The target is a type VI secretion protein with this sequence: MDFKLIALSSLLMLSISAASAQERPLLKNDLENFTLSYCLAQSDFGEILQQEAKAAVGAYVERGRYPAEAYEEAVQVVHDYLKRSYKSYTEGVQLTVMKCIDASQSNEIAAIRKRYLQKK

The starting design is a minibinder of 64 residues: KPLSFLPDDEFEEVMTKASTESVRRAIKATEKLLEIIKGDPGYASLYRFLERRLKVLKKVLASQ

The two are predicted to dock like this:
Amino acid sequence: MDFKLIALSSLLMLSISAASAQERPLLKNDLENFTLSYCLAQSDFGEILQQEAKAAVGAYVERGRYPAEAYEEAVQVVHDYLKRSYKSYTEGVQLTVMKCIDASQSNEIAAIRKRYLQKK
Amino acid sequence: KPLSFLPDDEFEEVMTKASTESVRRAIKATEKLLEIIKGDPGYASLYRFLERRLKVLKKVLASQ
Repeated sequence: MDFKLIALSSLLMLSISAASAQERPLLKNDLENFTLSYCLAQSDFGEILQQEAKAAVGAYVERGRYPAEAYEEAVQVVHDYLKRSYKSYTEGVQLTVMKCIDASQSNEIAAIRKRYLQKK
Repeated sequence: KPLSFLPDDEFEEVMTKASTESVRRAIKATEKLLEIIKGDPGYASLYRFLERRLKVLKKVLASQ
């Protein structure tokens, strides 16, 4: 394997990432979608979904509108929601997808959005 | 401009104009995020991104 080909692939991936960040519309609800993605990434849904969720988490941080402080606070909201007990009528189901959706749409996330975007 | 879209040199320019306390808060939050994702290969790209930003922030702090 030629090191020059590897280096070109790495440079191309960096260029693609920068172009993708500029060419994709600023993600509506990027903090909420970060929260959902991080929550799914923390949960045991299988390897493929975990990898996709972790990739989404990274993309929202790198391409989103928020400073690191907002994402760090959102991480804590997810941890709080994952500790909650949700009752299911279906045996063996923990409703983790519902928890993650609730976290992403929570008043806590809305408060974070207000604190960090309204300062512009 | 969102801070996350900026190349490192533009990010440095923005943070150089920020208060020392804002820079310290950004460092602390970035370090906490790094610790949360540390050692996880699924976060390898994010880890490298945050490490680069942390280095810029520490450079800015040292200049203040």

The site centres on a target loop, Gly64 to Pro67, and the helices on either side. The helix before the loop presents Lys54, Val57, Gly58, Val61, Glu62 and Arg63, while the one after it presents Ala68, Glu69, Tyr71, Glu72 and Val75. The binder lays its third helix against the former, its second helix against the latter, and its N-terminal loop alongside the target's loop.

Every structure and every effect on binding described here is a computational prediction, with no measurement behind it. Each variant is built on the best design so far, the incumbent, and compared with it.

The first variant has valine in place of Leu33, which sits on the binder's second helix and nestles against the target's Ala68, Tyr71 and Glu72. The predicted verdict is that this is strongly destabilizing for binding. The binder no longer has a reliable position on the target, so there are no new contacts to inspect. Valine is shorter than leucine and less comfortable in a helix, and either could be responsible.

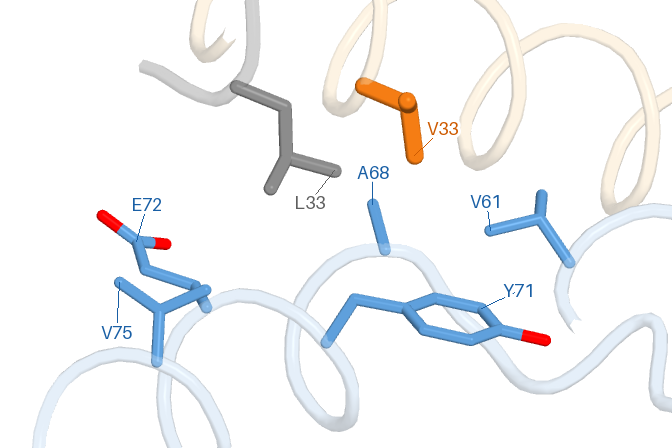
Valine in place of Leu33, with the old side chain in gray, the new one in orange, and target residues including Ala68, Tyr71 and Glu72 in blue. In every panel, a dashed line is a polar contact in that particular model; the discussion ignores those that don't recur across predictions.

One turn back along that helix, leucine goes in place of Ala29, whose methyl group rests on the target's Ala68 and Glu69. If this substitution goes ahead, the incumbent is expected to remain the better binder by far. No trustworthy complex emerges. The helices probably approach too closely here to leave room for a leucine.

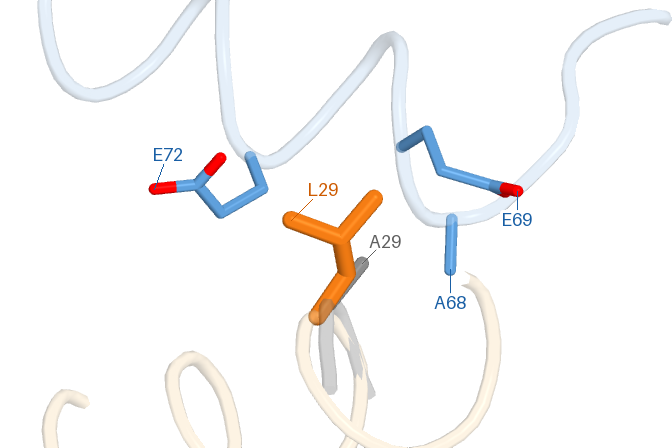
Leucine in place of Ala29, overlaid on the earlier design's pose beside the target's Ala68, Glu69 and Glu72.

Next comes lysine in place of Leu33, the binder's contact with Ala68, Tyr71 and Glu72 of the target. Its predicted association is heavily disfavored relative to the incumbent, and its placement is uncertain. Lysine might look like a partner for Glu72, but any such attraction apparently fails to replace the fit of leucine's branched, nonpolar tip.

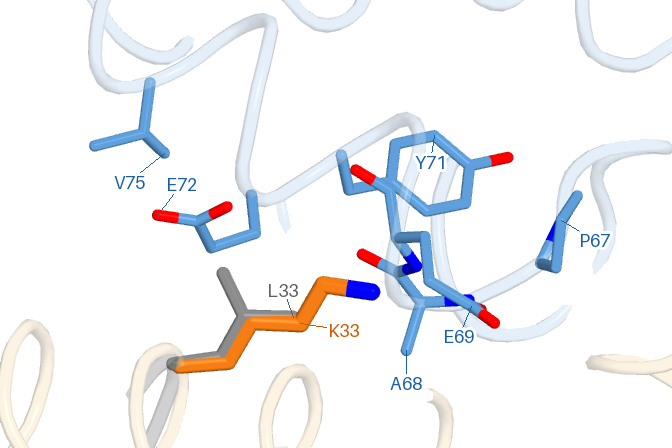
Lysine in place of Leu33, overlaid on the earlier design's pose near the target's Ala68, Tyr71, Glu72 and Val75.

On the binder's third helix, valine goes in place of Leu50, which only grazes the target's Val61. This variant is predicted to bind less strongly than the incumbent. Valine keeps no consistent contact with the target. Either that light touch matters, or leucine helps hold the binder's own helices in position.

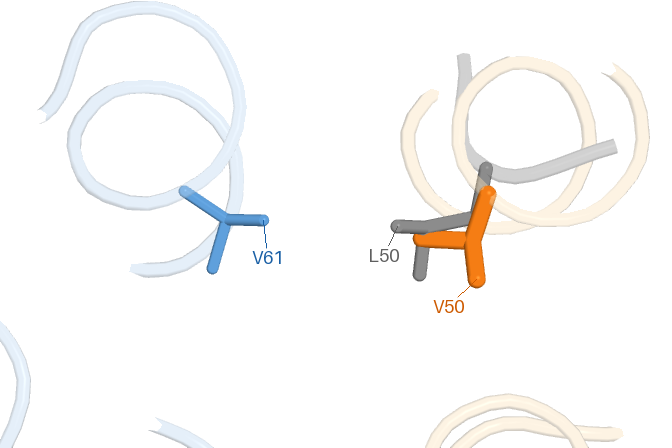
Valine in place of Leu50, shown with the target's Val61.

Another variant puts glutamate in place of Ala26, a second-helix residue that just brushes the target's Glu69. In the modelled complex this is an affinity-enhancing change, and Glu26 is carried forward. The glutamate lies against the target's Pro67 and Ala68 and hydrogen-bonds to the backbone of Ala68 and Glu69. Nearby, the binder's Arg25 gains a salt bridge to Glu69, and its Ala29 meets the target's Glu72.

Bringing a negative charge close to Glu69 might seem costly. However, the first turn of a helix has unpaired backbone NH groups, and capping them with a carboxylate probably outweighs the repulsion.

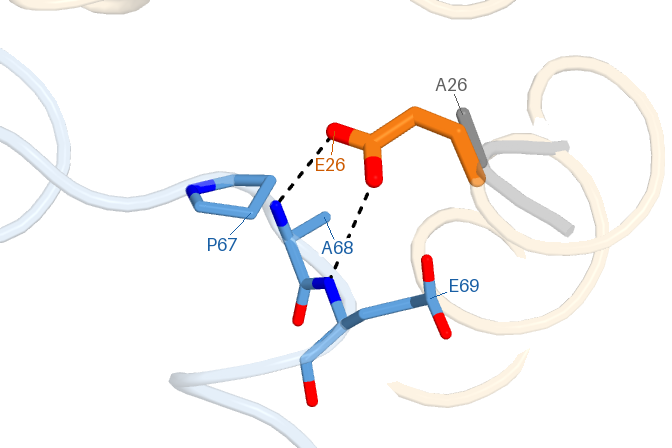
Glutamate in place of Ala26, with the target's Pro67, Ala68 and Glu69.

In the loop before the binder's third helix, threonine goes in place of Tyr43, which leans on the target's Lys54 and Val57. Computed binding is far weaker than the incumbent's, and the binder finds no dependable position. Threonine is probably too small to cover the nonpolar surface offered by the valine and the lysine's carbon chain.

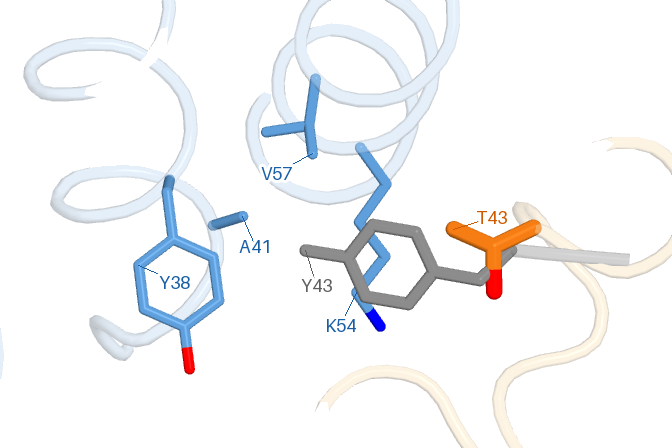
Threonine in place of Tyr43, overlaid on the earlier design's pose with the target's Tyr38, Ala41, Lys54 and Val57.

Two substitutions arrive together in the binder's N-terminal loop: phenylalanine in place of Leu3 and asparagine in place of Ser4. The leucine touches the target's Pro67, while the serine touches Glu62 and hydrogen-bonds to the backbone of Val61. The pair is predicted to stabilize binding, and both join the incumbent.

Phe3 covers the target's Arg65 and Pro67, Asn4 hydrogen-bonds to the backbone of Val61 and Tyr66, and both residues form backbone-to-backbone hydrogen bonds with Gly64. The binder's Ala29 loses touch with the target's Glu72. Closer pairing of the two loops is a plausible source of the gain, though neither substitution can be credited alone.

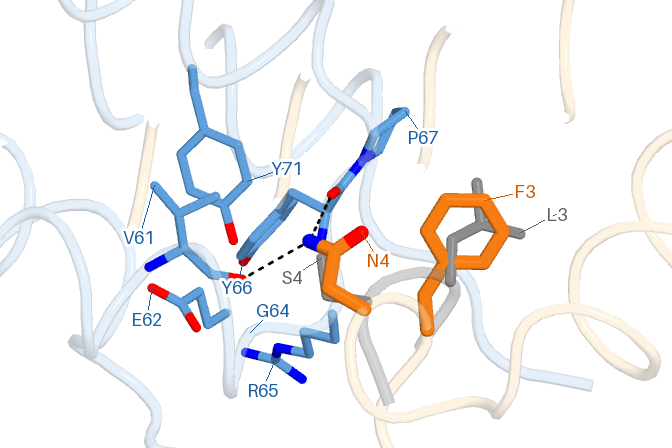
Phenylalanine in place of Leu3 and asparagine in place of Ser4, with the target's Val61, Glu62 and Gly64 through Pro67.

The next pair is threonine in place of Pro2 and lysine in place of Gly42, both in binder loops. The proline rests on the target's Gly64, and the glycine skims Lys54. With these changes, the incumbent is expected to stay the better binder.

Lys42 forms a salt bridge with the target's Glu47 and lies along Gln50, Gln51 and Lys54. Thr2, however, has no lasting contact, the binder's Phe3 loses its backbone bond to Gly64, and its Asp40 stops packing against Lys54. The losses seem to outweigh the additions, but the blame cannot be divided between the substitutions.

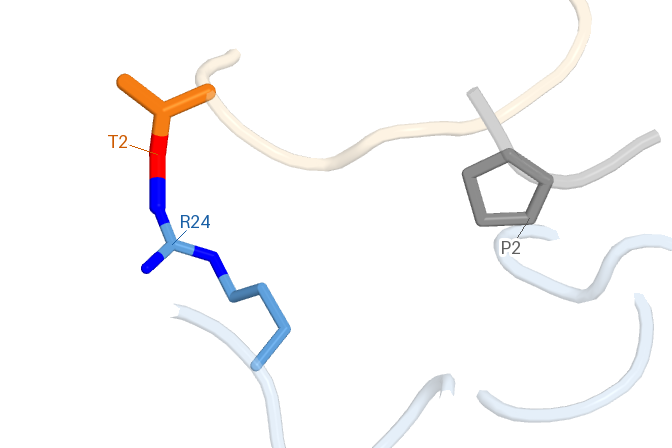
Threonine in place of Pro2, with the old binder overlaid on the new pose and the target's Arg24 drawn.

Now valine goes in place of Phe3, which covers the target's Arg65 and Pro67 and bonds through its backbone to Gly64. Modelled association is disfavored relative to the incumbent. Valine keeps none of those contacts and only brushes the target's Arg63. In this sequence context, the ring may help keep the binder's loop seated.

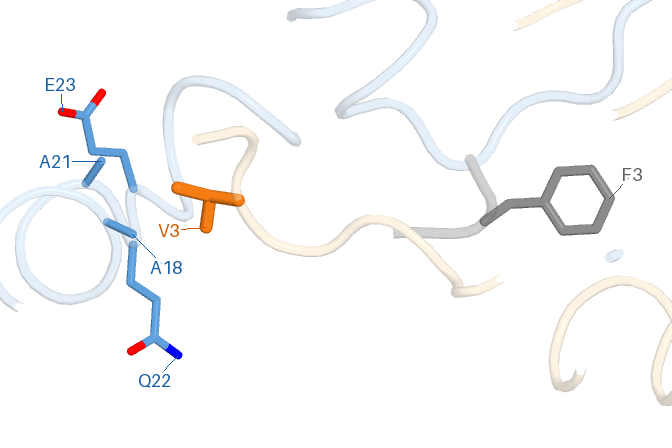
Valine in place of Phe3, with the old binder overlaid on the new pose and the target's Ala18, Ala21, Gln22 and Glu23 drawn.

Valine in place of Leu33 returns, accompanied by leucine in place of Asp40. Leu33 sits against the target's Ala68, Tyr71 and Glu72, and Asp40, in a binder loop, makes a salt bridge with the target's Lys54. The variant is predicted to bind much less strongly than the incumbent, with no convincing placement. Valine at position 33 was enough to do this earlier, so the result says little about Asp40.

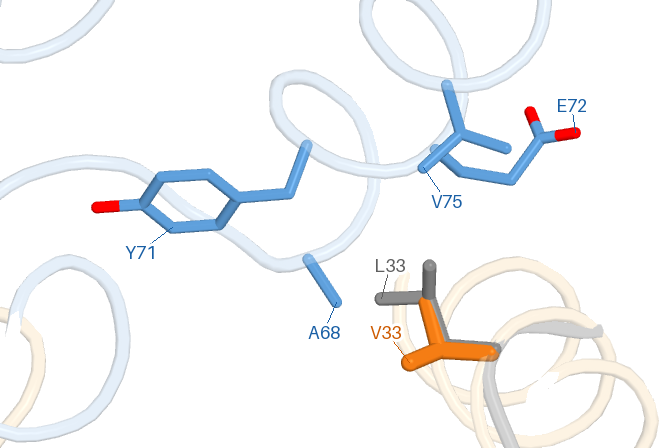
Valine in place of Leu33, overlaid on the earlier design's pose with the target's Ala68, Tyr71, Glu72 and Val75.

At the binder's N-terminus, methionine goes in place of Lys1, which has no regular partner on the target. By computation, this is probably an affinity-reducing change, and the lysine stays. Methionine makes only glancing contact with the target's Tyr116, which does not explain the result.

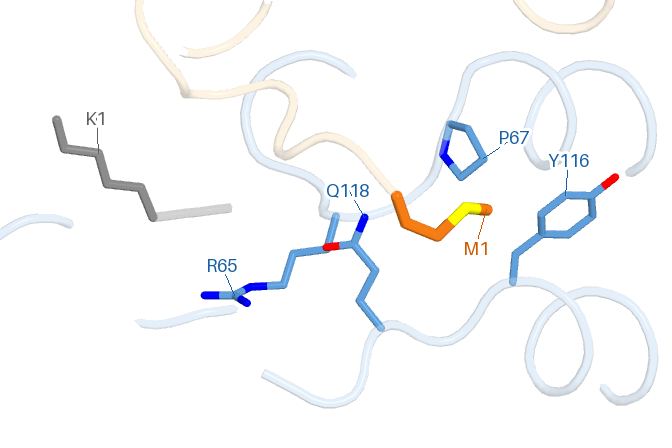
Methionine in place of Lys1, with the old binder overlaid on the new pose and the target's Arg65, Pro67, Tyr116 and Gln118 drawn.

Another variant combines histidine in place of Phe5 with valine in place of Phe49. Phe5, in the N-terminal loop, lies against the target's Arg63, while Phe49, on the third helix, covers Val61 and Glu62. Predicted binding is weaker than the incumbent's. Both new residues touch only the target's Glu62. Uncovering the nonpolar Val61 is a plausible cost, although the histidine could also contribute.

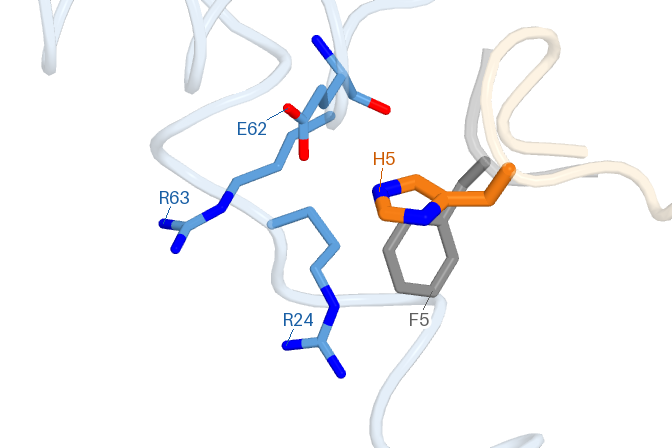
Histidine in place of Phe5, with the target's Arg24, Glu62 and Arg63.

Glutamate in place of Phe5 changes that same neighbour of the target's Arg63, this time alone. The computed verdict is stabilizing for binding, and Glu5 enters the incumbent. It keeps the Arg63 contact and adds a salt bridge to the target's Arg24. Elsewhere in the binder, Ala29 regains the target's Glu72 and Leu46 makes a backbone hydrogen bond to Glu62, while Phe3 loses its backbone bond to Gly64.

An acid suits a spot beside two arginines. Still, the gain could come from removing the bulky ring as well as from adding the charge.

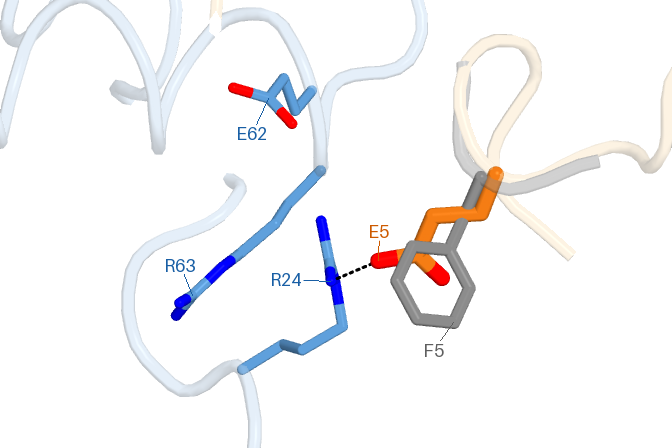
Glutamate in place of Phe5, with the target's Arg24, Glu62 and Arg63.

On this new background, valine again goes in place of Phe3, which still covers the target's Arg65 and Pro67. This time the incumbent is expected to be matched as a binder, and it keeps its place. Valine holds on to Arg65, and the binder's Pro2 meets the target's Gly64, though Ala29 loses Glu72. The same substitution was predicted to hurt before, so with Glu5 present the loop may depend less on the ring at position 3.

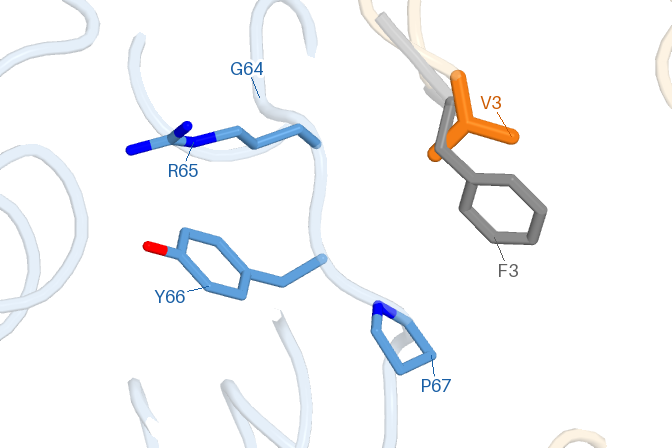
Valine in place of Phe3, with the target's Gly64, Arg65, Tyr66 and Pro67.

On the third helix, histidine goes in place of Leu46, which lies over the target's Gly58 and Val61 and has a backbone hydrogen bond to Glu62. Predicted association is on par with the incumbent, so leucine stays. Histidine covers the same patch and hydrogen-bonds to Glu62. Among other small shifts, the binder's Ser45 loses its bond to Glu62, and its Phe49 leaves the target's Val61 as Asn4 gains it. These exchanges appear to cancel.

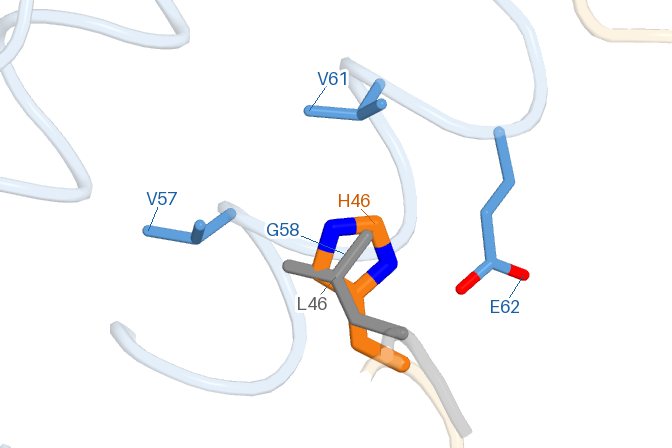
Histidine in place of Leu46, with the target's Val57, Gly58, Val61 and Glu62.

The following variant has arginine in place of Tyr43 and aspartate in place of Ser45. The tyrosine rests on the target's Lys54 and Val57, and the serine, on the third helix, hydrogen-bonds to Glu62. The variant is modelled as binding far less strongly than the incumbent.

The binder shifts on the target. Arg43 moves to the target's Gly58 and Ala59 and forms a salt bridge with Glu62, Asp45 has no stable partner, and the binder's Asn4 loses its bond to Val61. Losing the aromatic ring and putting an acid near Glu62 could each contribute.

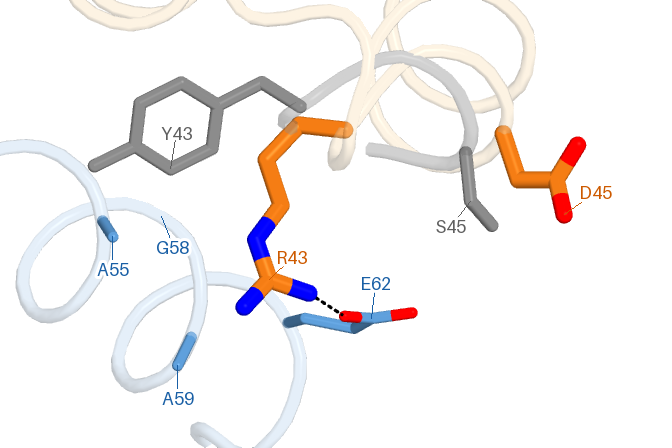
Arginine in place of Tyr43 and aspartate in place of Ser45, with the old binder overlaid on the new pose beside the target's Ala55, Gly58, Ala59 and Glu62.

Back in the N-terminal loop, valine goes in place of Asn4, which touches the target's Glu62 and hydrogen-bonds to the backbone of Val61, Gly64 and Tyr66. This is predicted to reduce affinity sharply. Valine keeps the backbone-to-backbone bond with Gly64 and touches the target's Leu27, but the bonds to Val61 and Tyr66 vanish, and the binder's Phe3, Ala29 and Ser45 also lose contacts. The likely reason is that valine has no polar group to stand in for asparagine's amide.

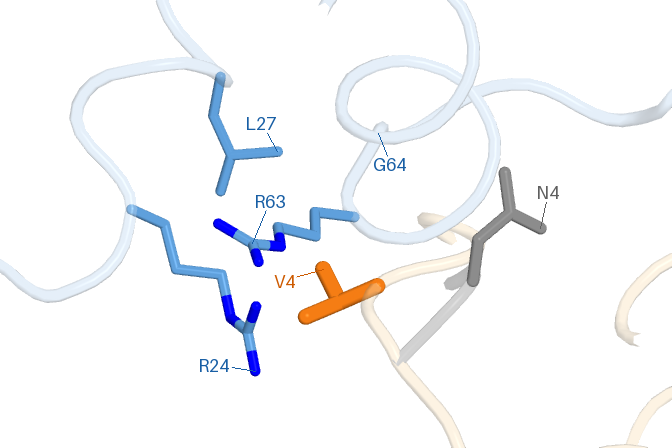
Valine in place of Asn4, with the old binder overlaid on the new pose and the target's Arg24, Leu27, Arg63 and Gly64 drawn.

On the second helix, serine goes in place of Ile36, which touches the target's Tyr38. Computed binding is on par with that of the incumbent, which is retained. Serine makes no persistent contact, suggesting that the isoleucine's packing here contributes little.

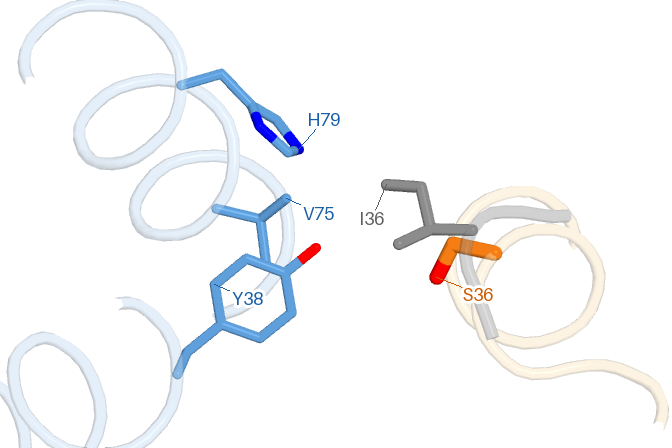
Serine in place of Ile36, with the target's Tyr38, Val75 and His79.

Alanine in place of Glu5 trims the loop side chain that pairs with the target's Arg24 and lies against Arg63. The predicted verdict is neutral for binding, and Glu5 stays. Alanine only skims the target's Glu62 and Gly64, while the binder's Pro2 picks up Arg63 and its Leu46 loses the bond to Glu62. The salt bridge therefore looks dispensable, and the earlier gain at this position may owe more to the departure of phenylalanine.

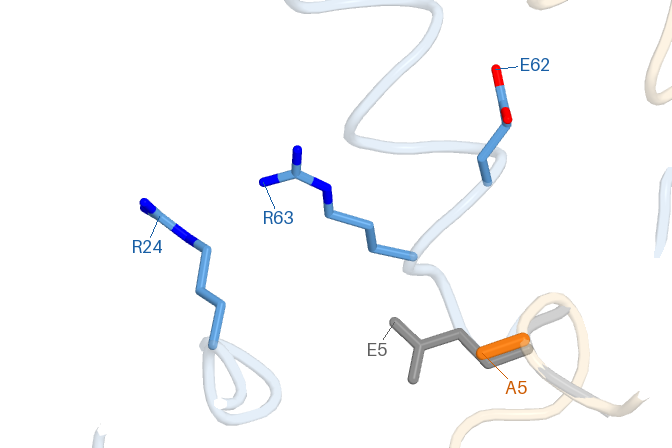
Alanine in place of Glu5, with the target's Arg24, Glu62 and Arg63.

The best design overall carries Phe3, Asn4, Glu5 and Glu26, and is predicted to bind far better than the starting design, with a confidently modelled interface. Its sequence is: KPFNELPDDEFEEVMTKASTESVRREIKATEKLLEIIKGDPGYASLYRFLERRLKVLKKVLASQ

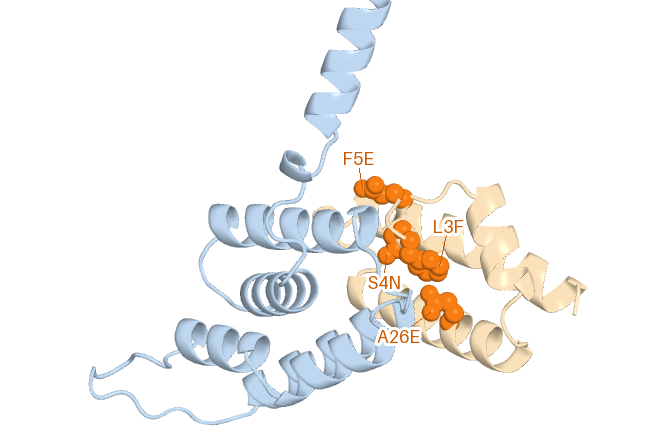
The whole final complex, with the target in pale blue, the binder in pale orange, and side chains that differ from the start as orange spheres.

For this target, the predictions favor a close fit against the helix that begins at its Ala68. That means leucine at binder position 33, where both valine and lysine are very costly, and a small residue such as alanine at 29. Glutamate is favored at 26, where it can cap the target helix. Along the target's loop, they favor asparagine at binder position 4, hydrogen-bonding to exposed backbone. Against the target's Lys54 to Glu62, they favor tyrosine at binder position 43, leucine at 50 and, less certainly, phenylalanine at 49.

Other binder positions look more forgiving. Position 5 does about equally well with glutamate or alanine, 36 accepts serine, 46 accepts histidine, and 3 accepts valine once Glu5 is present. The predictions argue against crowding position 29, keeping phenylalanine at 5, shortening the side chains at 33, 43 or 50, and giving up the amide at 4. They also give little reason to chase a new salt bridge at the expense of existing packing and hydrogen bonds to the target's backbone.